# Substitutions in a minibinder against an Ilumatobacter NTF2 family protein

The target, a nuclear transport factor 2 (NTF2) family protein from Ilumatobacter sp.: MTDDLAARIQRLEDRVELRELTIKYCAACDDRDVDGLAQLFAAEGAFIHDDGTVNVTGRQSIHDFYSERLSAMGPSVHLPYNQIVEFSDNNHGTGVVQAAAEMGLGGVTVMAKMRYHDDYVREQGAWRFARRRLRFWYMQPFEDLKEGLSGSLRRRWPGEPMASQLPETLASWQSFYGATDG

The starting minibinder, 91 residues long: EEDDREEVRALFKALNKSKPGSPRKVALIKRALRLLKKISPGYVFFHLYAIYYAIERIDNPDELRERLREVLEKKGSPRYDSILDRLRRRR

The predicted pose of the binder on its target:
Amino acid sequence: MTDDLAARIQRLEDRVELRELTIKYCAACDDRDVDGLAQLFAAEGAFIHDDGTVNVTGRQSIHDFYSERLSAMGPSVHLPYNQIVEFSDNNHGTGVVQAAAEMGLGGVTVMAKMRYHDDYVREQGAWRFARRRLRFWYMQPFEDLKEGLSGSLRRRWPGEPMASQLPETLASWQSFYGATDG
Amino acid sequence: EEDDREEVRALFKALNKSKPGSPRKVALIKRALRLLKKISPGYVFFHLYAIYYAIERIDNPDELRERLREVLEKKGSPRYDSILDRLRRRR
């Protein structure tokens, strides 16, 4: 078997493993397997919300963060829809993952649509999250959903209603709607 | 503090099983407010936000809104300013 063929097979296996990594994250959250969830992150891995409300680094800190956060919720369902992966070398890659979530909170269903921006690293023979950054189109109670995409204040939990990062912060969005009227 | 955190987890499991607006859920909310009052602010932020939503779904929420406001003010953390603002607007 040529070295080129072995490298191509390894790359295909890497893509499959990375897709499953994103699915395992969602399943571990929903099943409350917090130990398993933490192991999906590298030892110094990070979980971040781009709105500045979450910034956690280190496997133990990620474990503690999810243990606290998930204990406040009833049943949840996280579904990753897709993934685009790019490799920078044999042990590092990046990904973009679009996902939806529903979660019970105090008798209310909260609905979210989000985009994960991932950095991946091969650590001790397994692909793990080096960093997982989260941006939202919306995160809000179900009763608000019918108007959820029409206003700008689509991050309505936790805390004050605030603007979402998506899509208005994208340069292509701004160019499509804003810069053409000059 | 770990014994209290286990009690929180058990209580929220019961809250998540109870029917919205039922007398049982109201009783569990009252118990939650007493328990969460004594636990460090950093641990219970999402729990108190969940209680806020649960209170807003009952028929006569004003007494429980006031109890929640008192708990949040006792915590004294700016992390809760958004919930406090919401409670003041609901008055």
């Amino acid at each position: 078997m040529t070295d080129d063929l072995a490298a191509r097979i390894q790359r295909l296996e890497d893509r499959v493993e990375l897709r499953e990594l994103t699915i395992k994250y969602c399943a571990a959250c929903d099943d409350r397997d917090v130990d398993g969830l933490a192991q999906l992150f590298a030892a110094e891995g990070a979980f971040i919300h781009d709105d500045g409300t979450v910034n956690v680094t280190g496997r133990q800190s990620i474990h503690d963060f999810y243990s606290e956060r998930l204990s406040a919720m009833g049943p949840s369902v996280h579904l990753p829809y897709n993934q685009i992966v790019e490799f920078s070398d044999n042990n590092h890659g990046t990904g973009v993952v679009q996902a939806a979530a529903e979660m019970g909170l105090g008798g209310v269903t909260v609905m979210a649509k989000m985009r994960y921006h991932d950095d991946y690293v091969r650590e001790q023979g397994a692909w793990r999250f080096a960093r997982r950054r989260l941006r939202f189109w919306y995160m809000q109670p179900f009763e608000d959903l019918k108007e959820g995409l029409s206003g700008s204040l689509r991050r309505r939990w936790p805390g004050e209603p605030m603007a979402s990062q998506l899509p208005e912060t994208l340069a292509s969005w701004q160019s499509f709607y804003g810069a053409t009227d000059g | 503090e770990e014994d209290d955190r286990e009690e929180v987890r058990a209580l929220f499991k019961a809250l998540n099983k109870s029917k919205p607006g039922s007398p049982r859920k109201v009783a569990l909310i009252k118990r939650a407010l007493r328990l969460l009052k004594k636990i460090s602010p950093g641990y219970v932020f999402f729990h108190l936000y969940a209680i806020y939503y649960a209170i807003e779904r009952i028929d006569n929420p004003d007494e429980l809104r006031e109890r929640l406001r008192e708990v949040l003010e006792k915590k004294g953390s700016p992390r809760y300013d958004s919930i406090l603002d919401r409670l003041r607007r609901r008055r």

The site on the target spans a helical stretch around E68 and S71, strand residues including L105 and V108, and loops carrying M73, G106, G107 and W157 through E160. The binder faces it with helices 1, 3 and 5. All structures and binding outcomes here come from a model, and none is measured.

Each variant is compared with the parent sequence, the best design up to that point. Substitutions are always in the binder.

## F46Q and A54L

In helix 3, F46 rests against target R69, W157 and P158, while A54 shares a backbone hydrogen bond with target G106. What do glutamine and leucine do here?

They are predicted to diminish binding and are dropped. No reliable binding geometry emerges, so contacts cannot show which substitution is responsible.

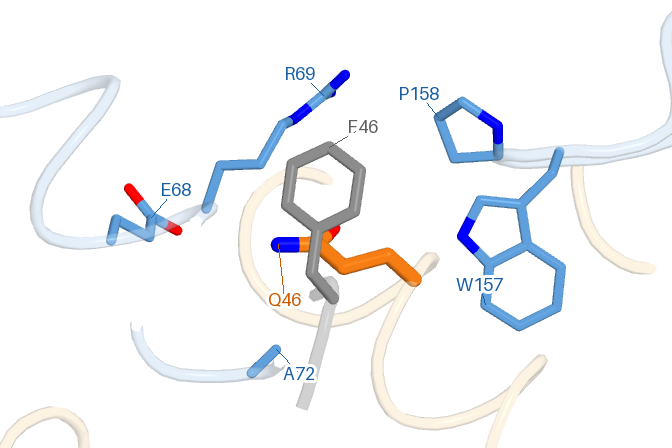
F46Q, with the old side chain gray, the new one orange, and target residues including R69, W157 and P158 blue. The close-ups each come from a single predicted structure, whose polar contacts are dashed; a bond that most other predictions lack is treated as absent in the text.

## Y43L, F46W and Y53F

Loop residue Y43 touches target E68, F46 meets target R69, W157 and P158, and Y53 in helix 3 covers target L105, V108, P141 and W157. How does replacing all three fare?

The set is predicted to be tolerated, and the parent sequence stays. W46 reaches target M73, L105 and M139, F53 keeps most of the tyrosine's partners, and L43 only grazes target E68. Gains and losses may cancel.

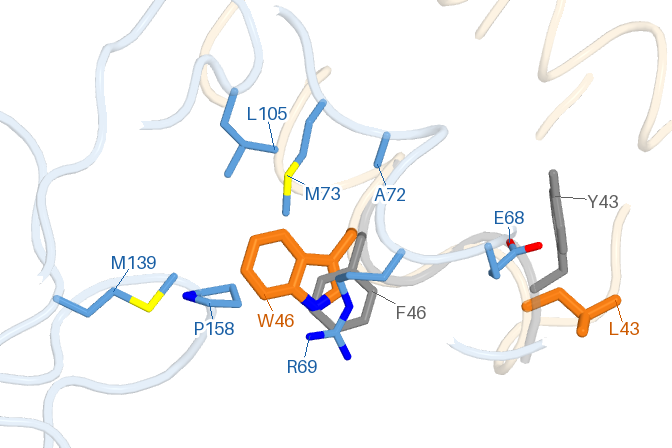
F46W and Y43L beside target E68, R69, M73, L105 and M139.

## V44N and Y49M

Loop residue V44 has no lasting target contact. Y49 in helix 3 lies along target W157, P158 and G159, hydrogen bonding to the G159 backbone. What follows from asparagine and methionine?

This variant is a better predicted binder and becomes the parent sequence. M49 retains target W157 and P158 without the hydrogen bond. Elsewhere, binder R5 gains a salt bridge to target E68, and binder D85 no longer sits near the like-charged target E160. Flexible methionine may let the binder settle differently, though neither substitution is tested alone.

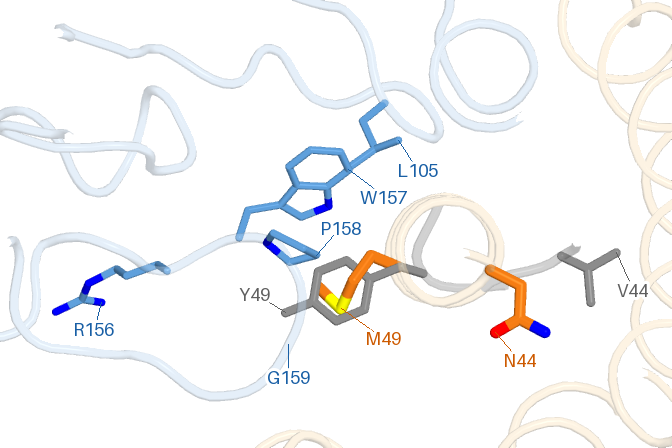
Y49M and V44N with target W157, P158 and G159.

## R9Q, F46W and S82G

R9 in helix 1 pairs with target E68 and touches target S71. F46 now contacts target R69 and W157, and S82 in helix 5 skims target G159 and E160. What does this combination do?

It is predicted to boost binding, and all three substitutions carry forward. W46 adds target M73, M103, L105 and M139, Q9 hydrogen bonds to target S67, and G82 stays peripheral. The larger indole ring plausibly fills this hydrophobic patch better, but the credit cannot be separated.

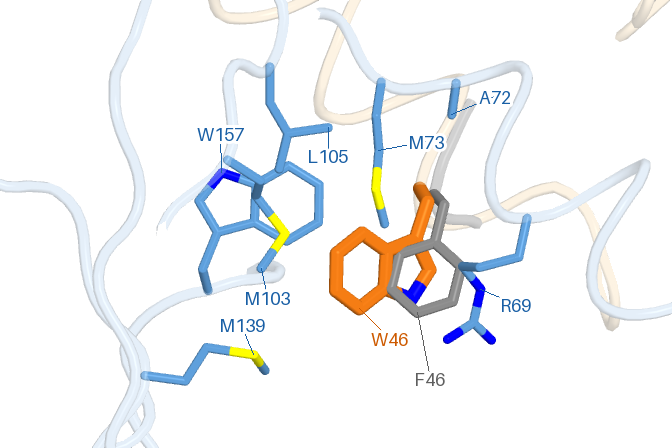
F46W among target R69, M73, M103, L105, M139 and W157.

## R5Y and A50L

R5 in helix 1 forms a salt bridge with target E68, and A50 in helix 3 lightly touches target A72, L105 and G106. How do tyrosine and leucine compare?

They are predicted to be severely damaging and are discarded. The model finds no dependable placement. Tyrosine cannot form the salt bridge, and leucine may crowd the interface.

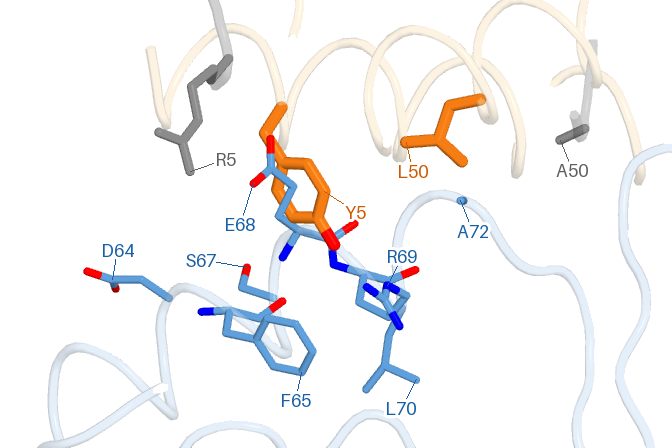
R5Y and A50L overlaid on the parent's pose, near target E68, R69 and A72.

## N16V and W46M

N16 in helix 1 hydrogen bonds to the backbone of target S71 and M73, while W46 occupies the hydrophobic patch. What happens with valine and methionine?

Predicted binding is essentially unchanged, and the parent sequence is kept. V16 touches target G74, and M46 retains only target R69 and L105. New contacts from binder Y43 to target V54, N55 and V56 may compensate.

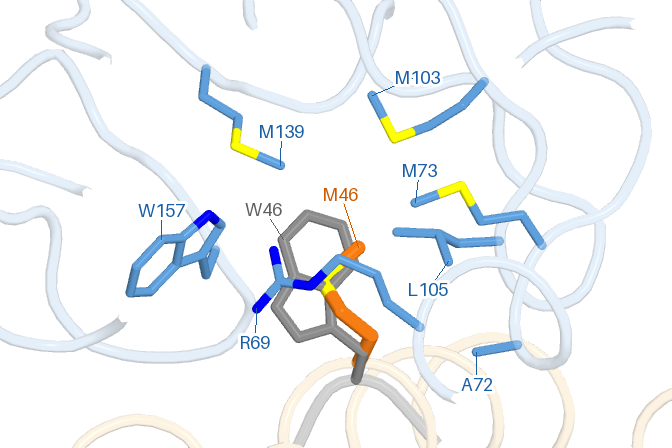
W46M with target R69, M73, M103, L105 and M139.

## A10E and N16V

A10 in helix 1 has no regular target partner, whereas N16 bonds to the target backbone. How does valine at 16 fare alongside glutamate at 10?

The variant is a far poorer predicted binder, has no reliable pose and is set aside. Since N16V is tolerated alongside W46M, suspicion falls on A10E or the pairing, but contacts offer no explanation.

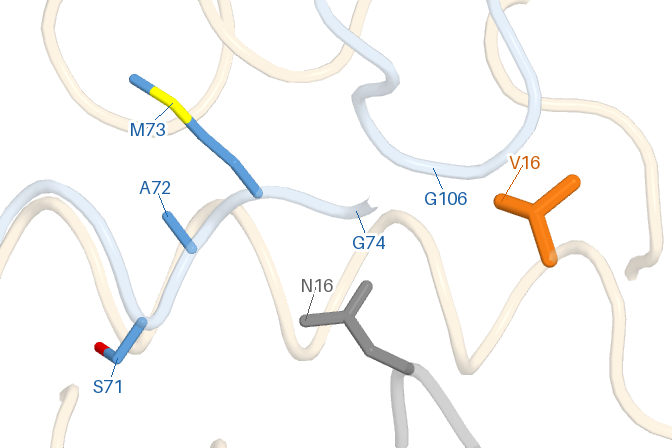
N16V overlaid on the parent's pose, beside target S71, M73 and G74.

## Q9R, F45E and W46M

Q9 contacts target S67, E68 and S71, F45 in helix 3 has no steady partner, and W46 fills the patch. What results from arginine, glutamate and methionine?

Together they are predicted to diminish binding sharply, and none is kept. The arrangement of the complex is uncertain. One possible cause is the negative charge at 45, next to a hydrophobic contact area.

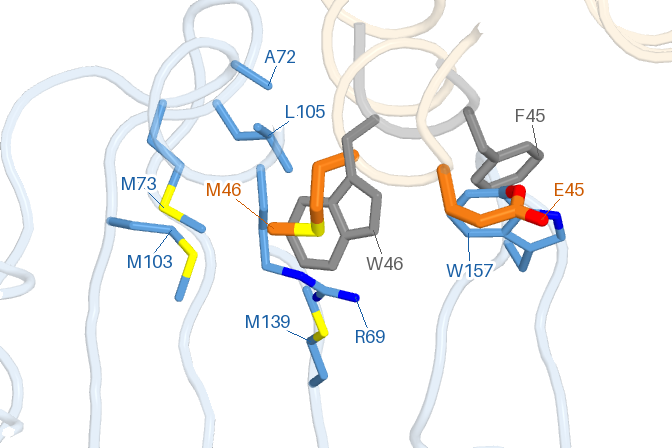
W46M and F45E near target R69, M73, L105 and W157.

## N16A, H47P and I83M

N16 bonds to the target backbone, H47 in helix 3 hydrogen bonds to target S71 and the backbone of target E68, and I83 in helix 5 touches target G159. What is the effect of changing these three?

It is predicted to be highly damaging, so the parent sequence stands. A16 and P47 lose the hydrogen bonds, and M83 moves to target P158. Proline, which lacks a backbone NH, may also distort the helix.

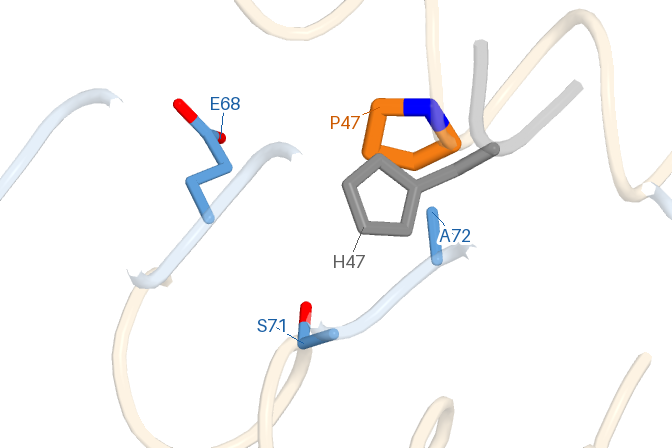
H47P beside target E68, S71 and A72.

## Y43R, H47Y and Y53L

Y43 brushes target E68, H47 bonds to target E68 and S71, and Y53 covers target L105, G106 and V108. How do arginine, tyrosine and leucine perform?

They make a much poorer predicted binder, which is not retained. Yet R43 gains a salt bridge to target E68, and Y47 and L53 keep their predecessors' partners. The contacts do not account for this result.

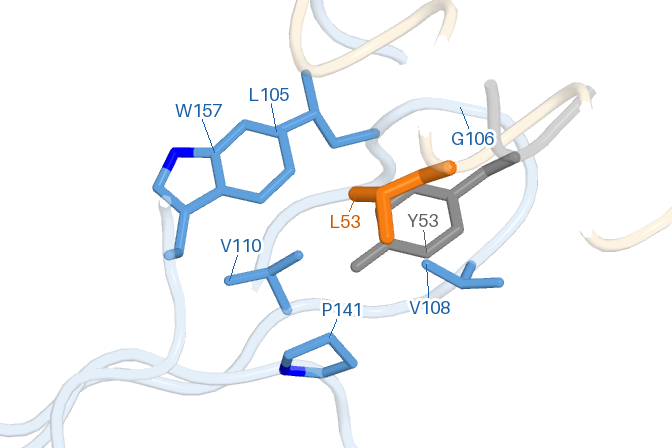
Y53L with target L105, G106 and V108.

## F12L, A54S and R57K

F12 in helix 1 grazes target S71 and A72. In helix 3, A54 and R57 hydrogen bond to the backbone of target G106 and G107, respectively. What do these substitutions bring?

They are predicted to diminish binding greatly and are dropped. Without a trustworthy pose the cause is unclear, though a disturbed fit against the target's glycine loop is plausible.

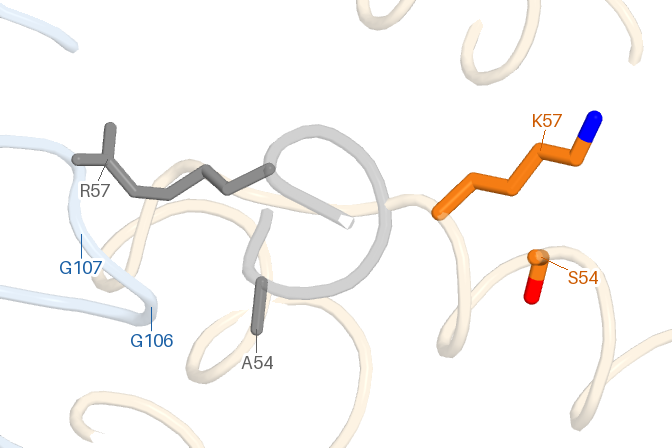
R57K and A54S overlaid on the parent's pose, beside target G106 and G107.

## Q9R and G42K

Q9 hydrogen bonds to target S67 and touches target E68 and S71, while loop residue G42 has no stable contact. What comes of adding two positive charges?

The pair is predicted to be advantageous and enters the parent sequence. The restored R9 forms a salt bridge with target E68, while K42 finds no steady partner. Charge pairing is a likely contributor, although an indirect effect of K42 is possible.

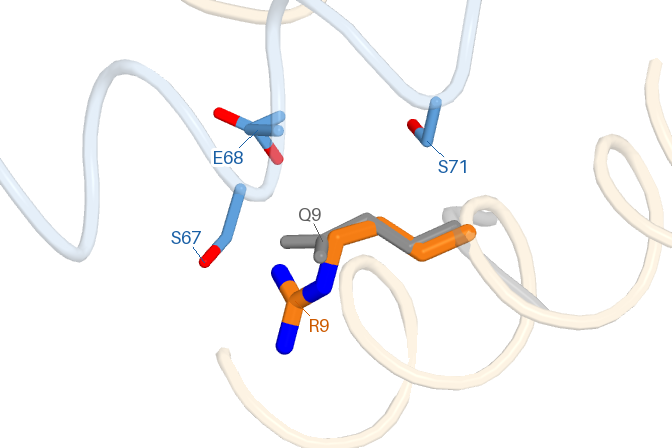
Q9R near target S67, E68 and S71.

## W46M, H47N and I83M

W46 sits in the patch, H47 bonds to target E68 and S71, and I83 leans on target P158 and G159. How does the design respond to replacing them?

The change is predicted to be very damaging and is rejected. No convincing complex forms in the model, perhaps because two neighboring interface side chains shrink at once.

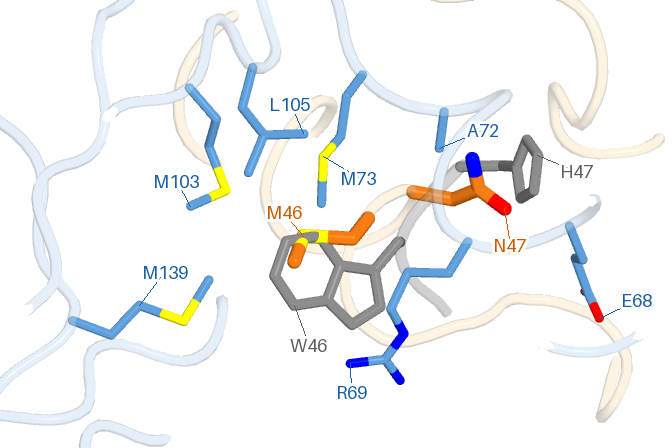
W46M and H47N with target E68, R69, M73 and L105.

## F12M and R79V

F12 rests on target A72, and R79 in helix 5 has no persistent contact. What do methionine and valine change?

This is a far poorer predicted binder, and the parent sequence remains. V79 reaches target W157, but binder W46 loses that partner, M12 disengages, and binder R9 loses its salt bridge. The new contact may come at the expense of existing ones.

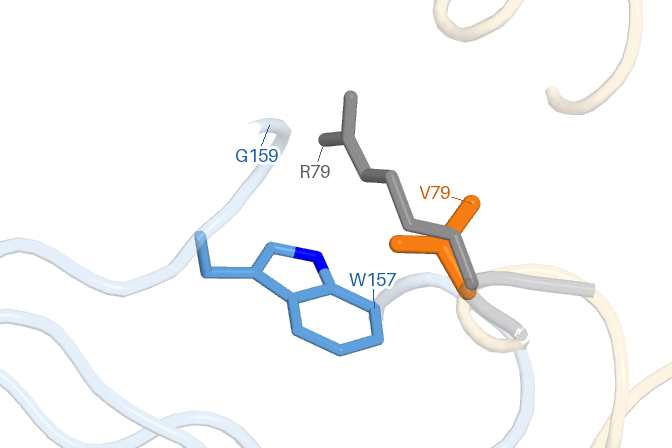
R79V near target W157 and G159, with the parent overlaid on the variant's pose.

## F12M and D85R

F12 again starts on target A72, while D85 in helix 5 has no steady partner. What if F12M comes with arginine at 85?

This pairing is predicted to be tolerated, without displacing the parent sequence. M12 makes only glancing contact, and R85 forms a salt bridge with target E160. That may offset the lost bridge between binder R9 and target E68.

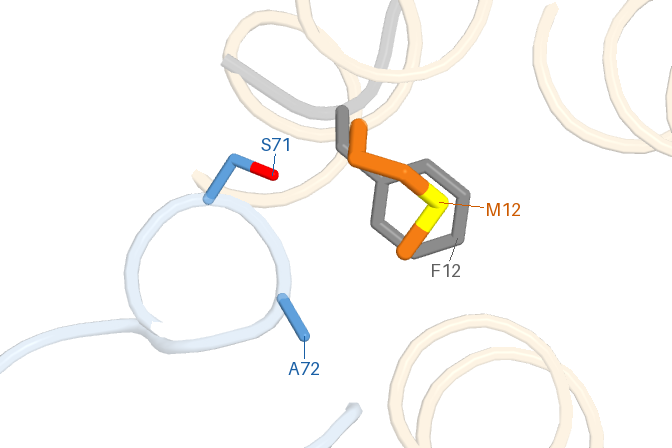
F12M beside target S71 and A72.

## D3E and W46M

D3 in helix 1 makes no lasting contact, and W46 spans the patch. How do glutamate and methionine fare?

They are predicted to diminish binding and are not adopted. E3 remains unengaged, while M46 keeps target R69, L105 and W157 but loses target M73, M103 and M139. Reduced packing is the likely cost, here without the extra binder Y43 contacts seen alongside N16V.

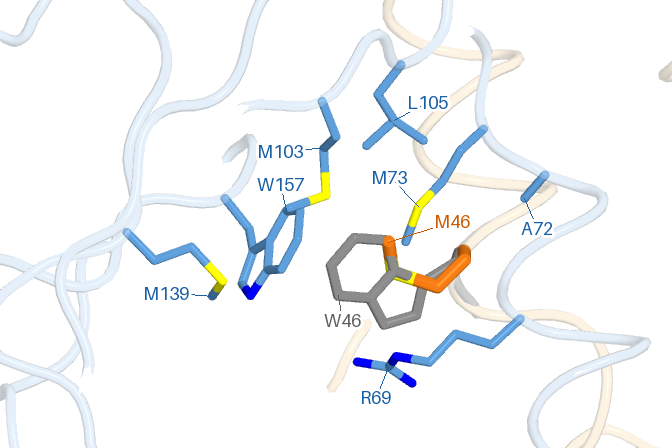
W46M among target R69, M73, M103, L105, M139 and W157.

## Y53L and R86W

Y53 lies against target L105, G106, V108 and P158, and R86 in helix 5 just reaches target P158 and G159. What follows from leucine and tryptophan?

The pair is predicted to be strongly damaging and is left behind. L53 keeps only target L105 and V108, W86 meets target G159 and E160, the binder shifts, and its R9 loses the salt bridge. Either the missing ring at 53 or the bulk at 86 could be responsible.

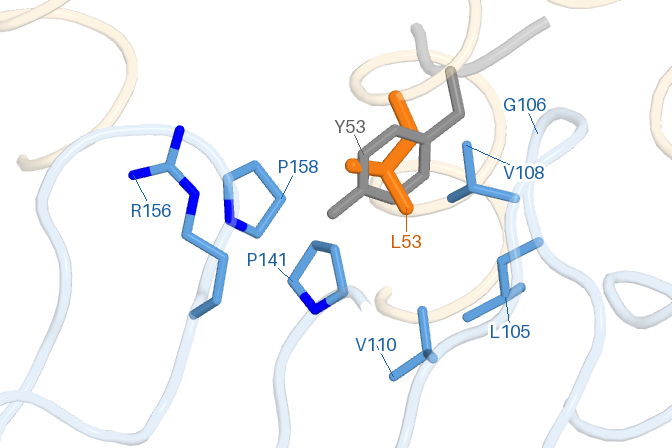
Y53L with target L105, G106, V108 and P158.

## R57L and R86K

R57 hydrogen bonds to the backbone of target G107, and R86 skims target P158 and G159. What happens when both arginines are replaced?

The substitutions are predicted to diminish binding steeply, and neither is kept. L57 still touches target G107, but its side chain cannot hydrogen bond. K86 has no steady contact, and binder W46 loses target M103. The missing hydrogen bond is a plausible cause, though it is not isolated.

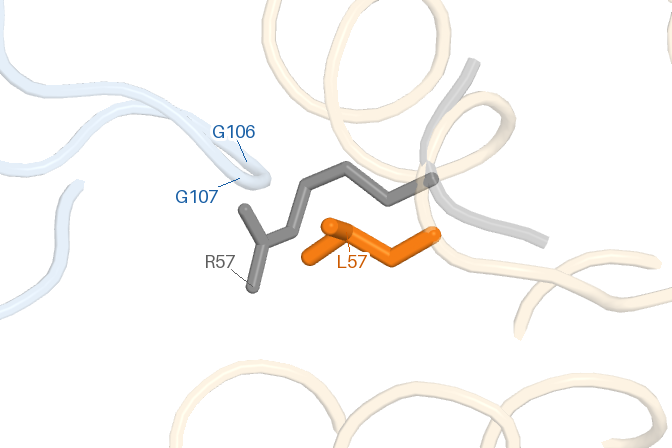
R57L beside target G106 and G107.

## The resulting design and what the target favors

The best design comes from the Q9R and G42K variant. It differs from the start by G42K, V44N, F46W, Y49M and S82G, and is a far better predicted binder, with a confidently modelled interface.

Its sequence: EEDDREEVRALFKALNKSKPGSPRKVALIKRALRLLKKISPKYNFWHLMAIYYAIERIDNPDELRERLREVLEKKGSPRYDGILDRLRRRR

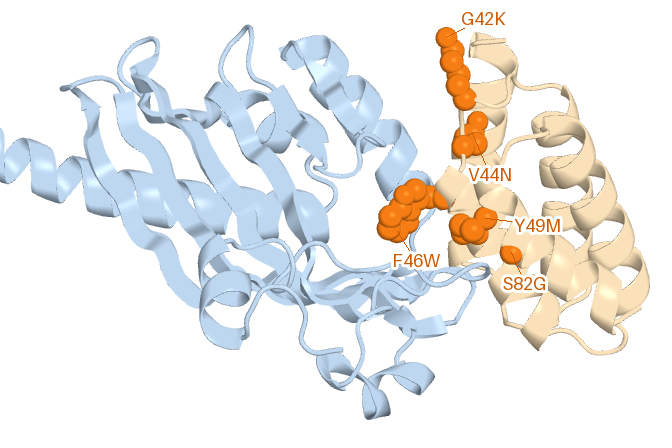
The whole final complex, with the target pale blue, the binder pale orange and side chains that differ from the start as orange spheres.

The predictions favor a hydrophobic center on binder helix 3. Tryptophan at 46 reaches target M73, M103, L105, M139 and W157, whereas variants with methionine there at best break even. M49, supported by binder F45, Y52 and I83, covers the target loop around W157 and P158. Position 53 appears to prefer an aromatic ring over target L105 and V108.

Around this center, the models favor polar contacts. Arginines at 5 and 9 pair with target E68, H47 bonds to target E68 and S71, and N16 and R57 bond to the target backbone. Small alanines at 50 and 54 fit against target L105 and G106. Binder F12 and N16 can be replaced in some combinations.

The predictions disfavor variants with leucine at 50, 53 or 54, glutamate at 10 or 45, glutamine at 46, or replacements for H47 or R57. Each of these comes with other substitutions, so the individual warnings remain inferences.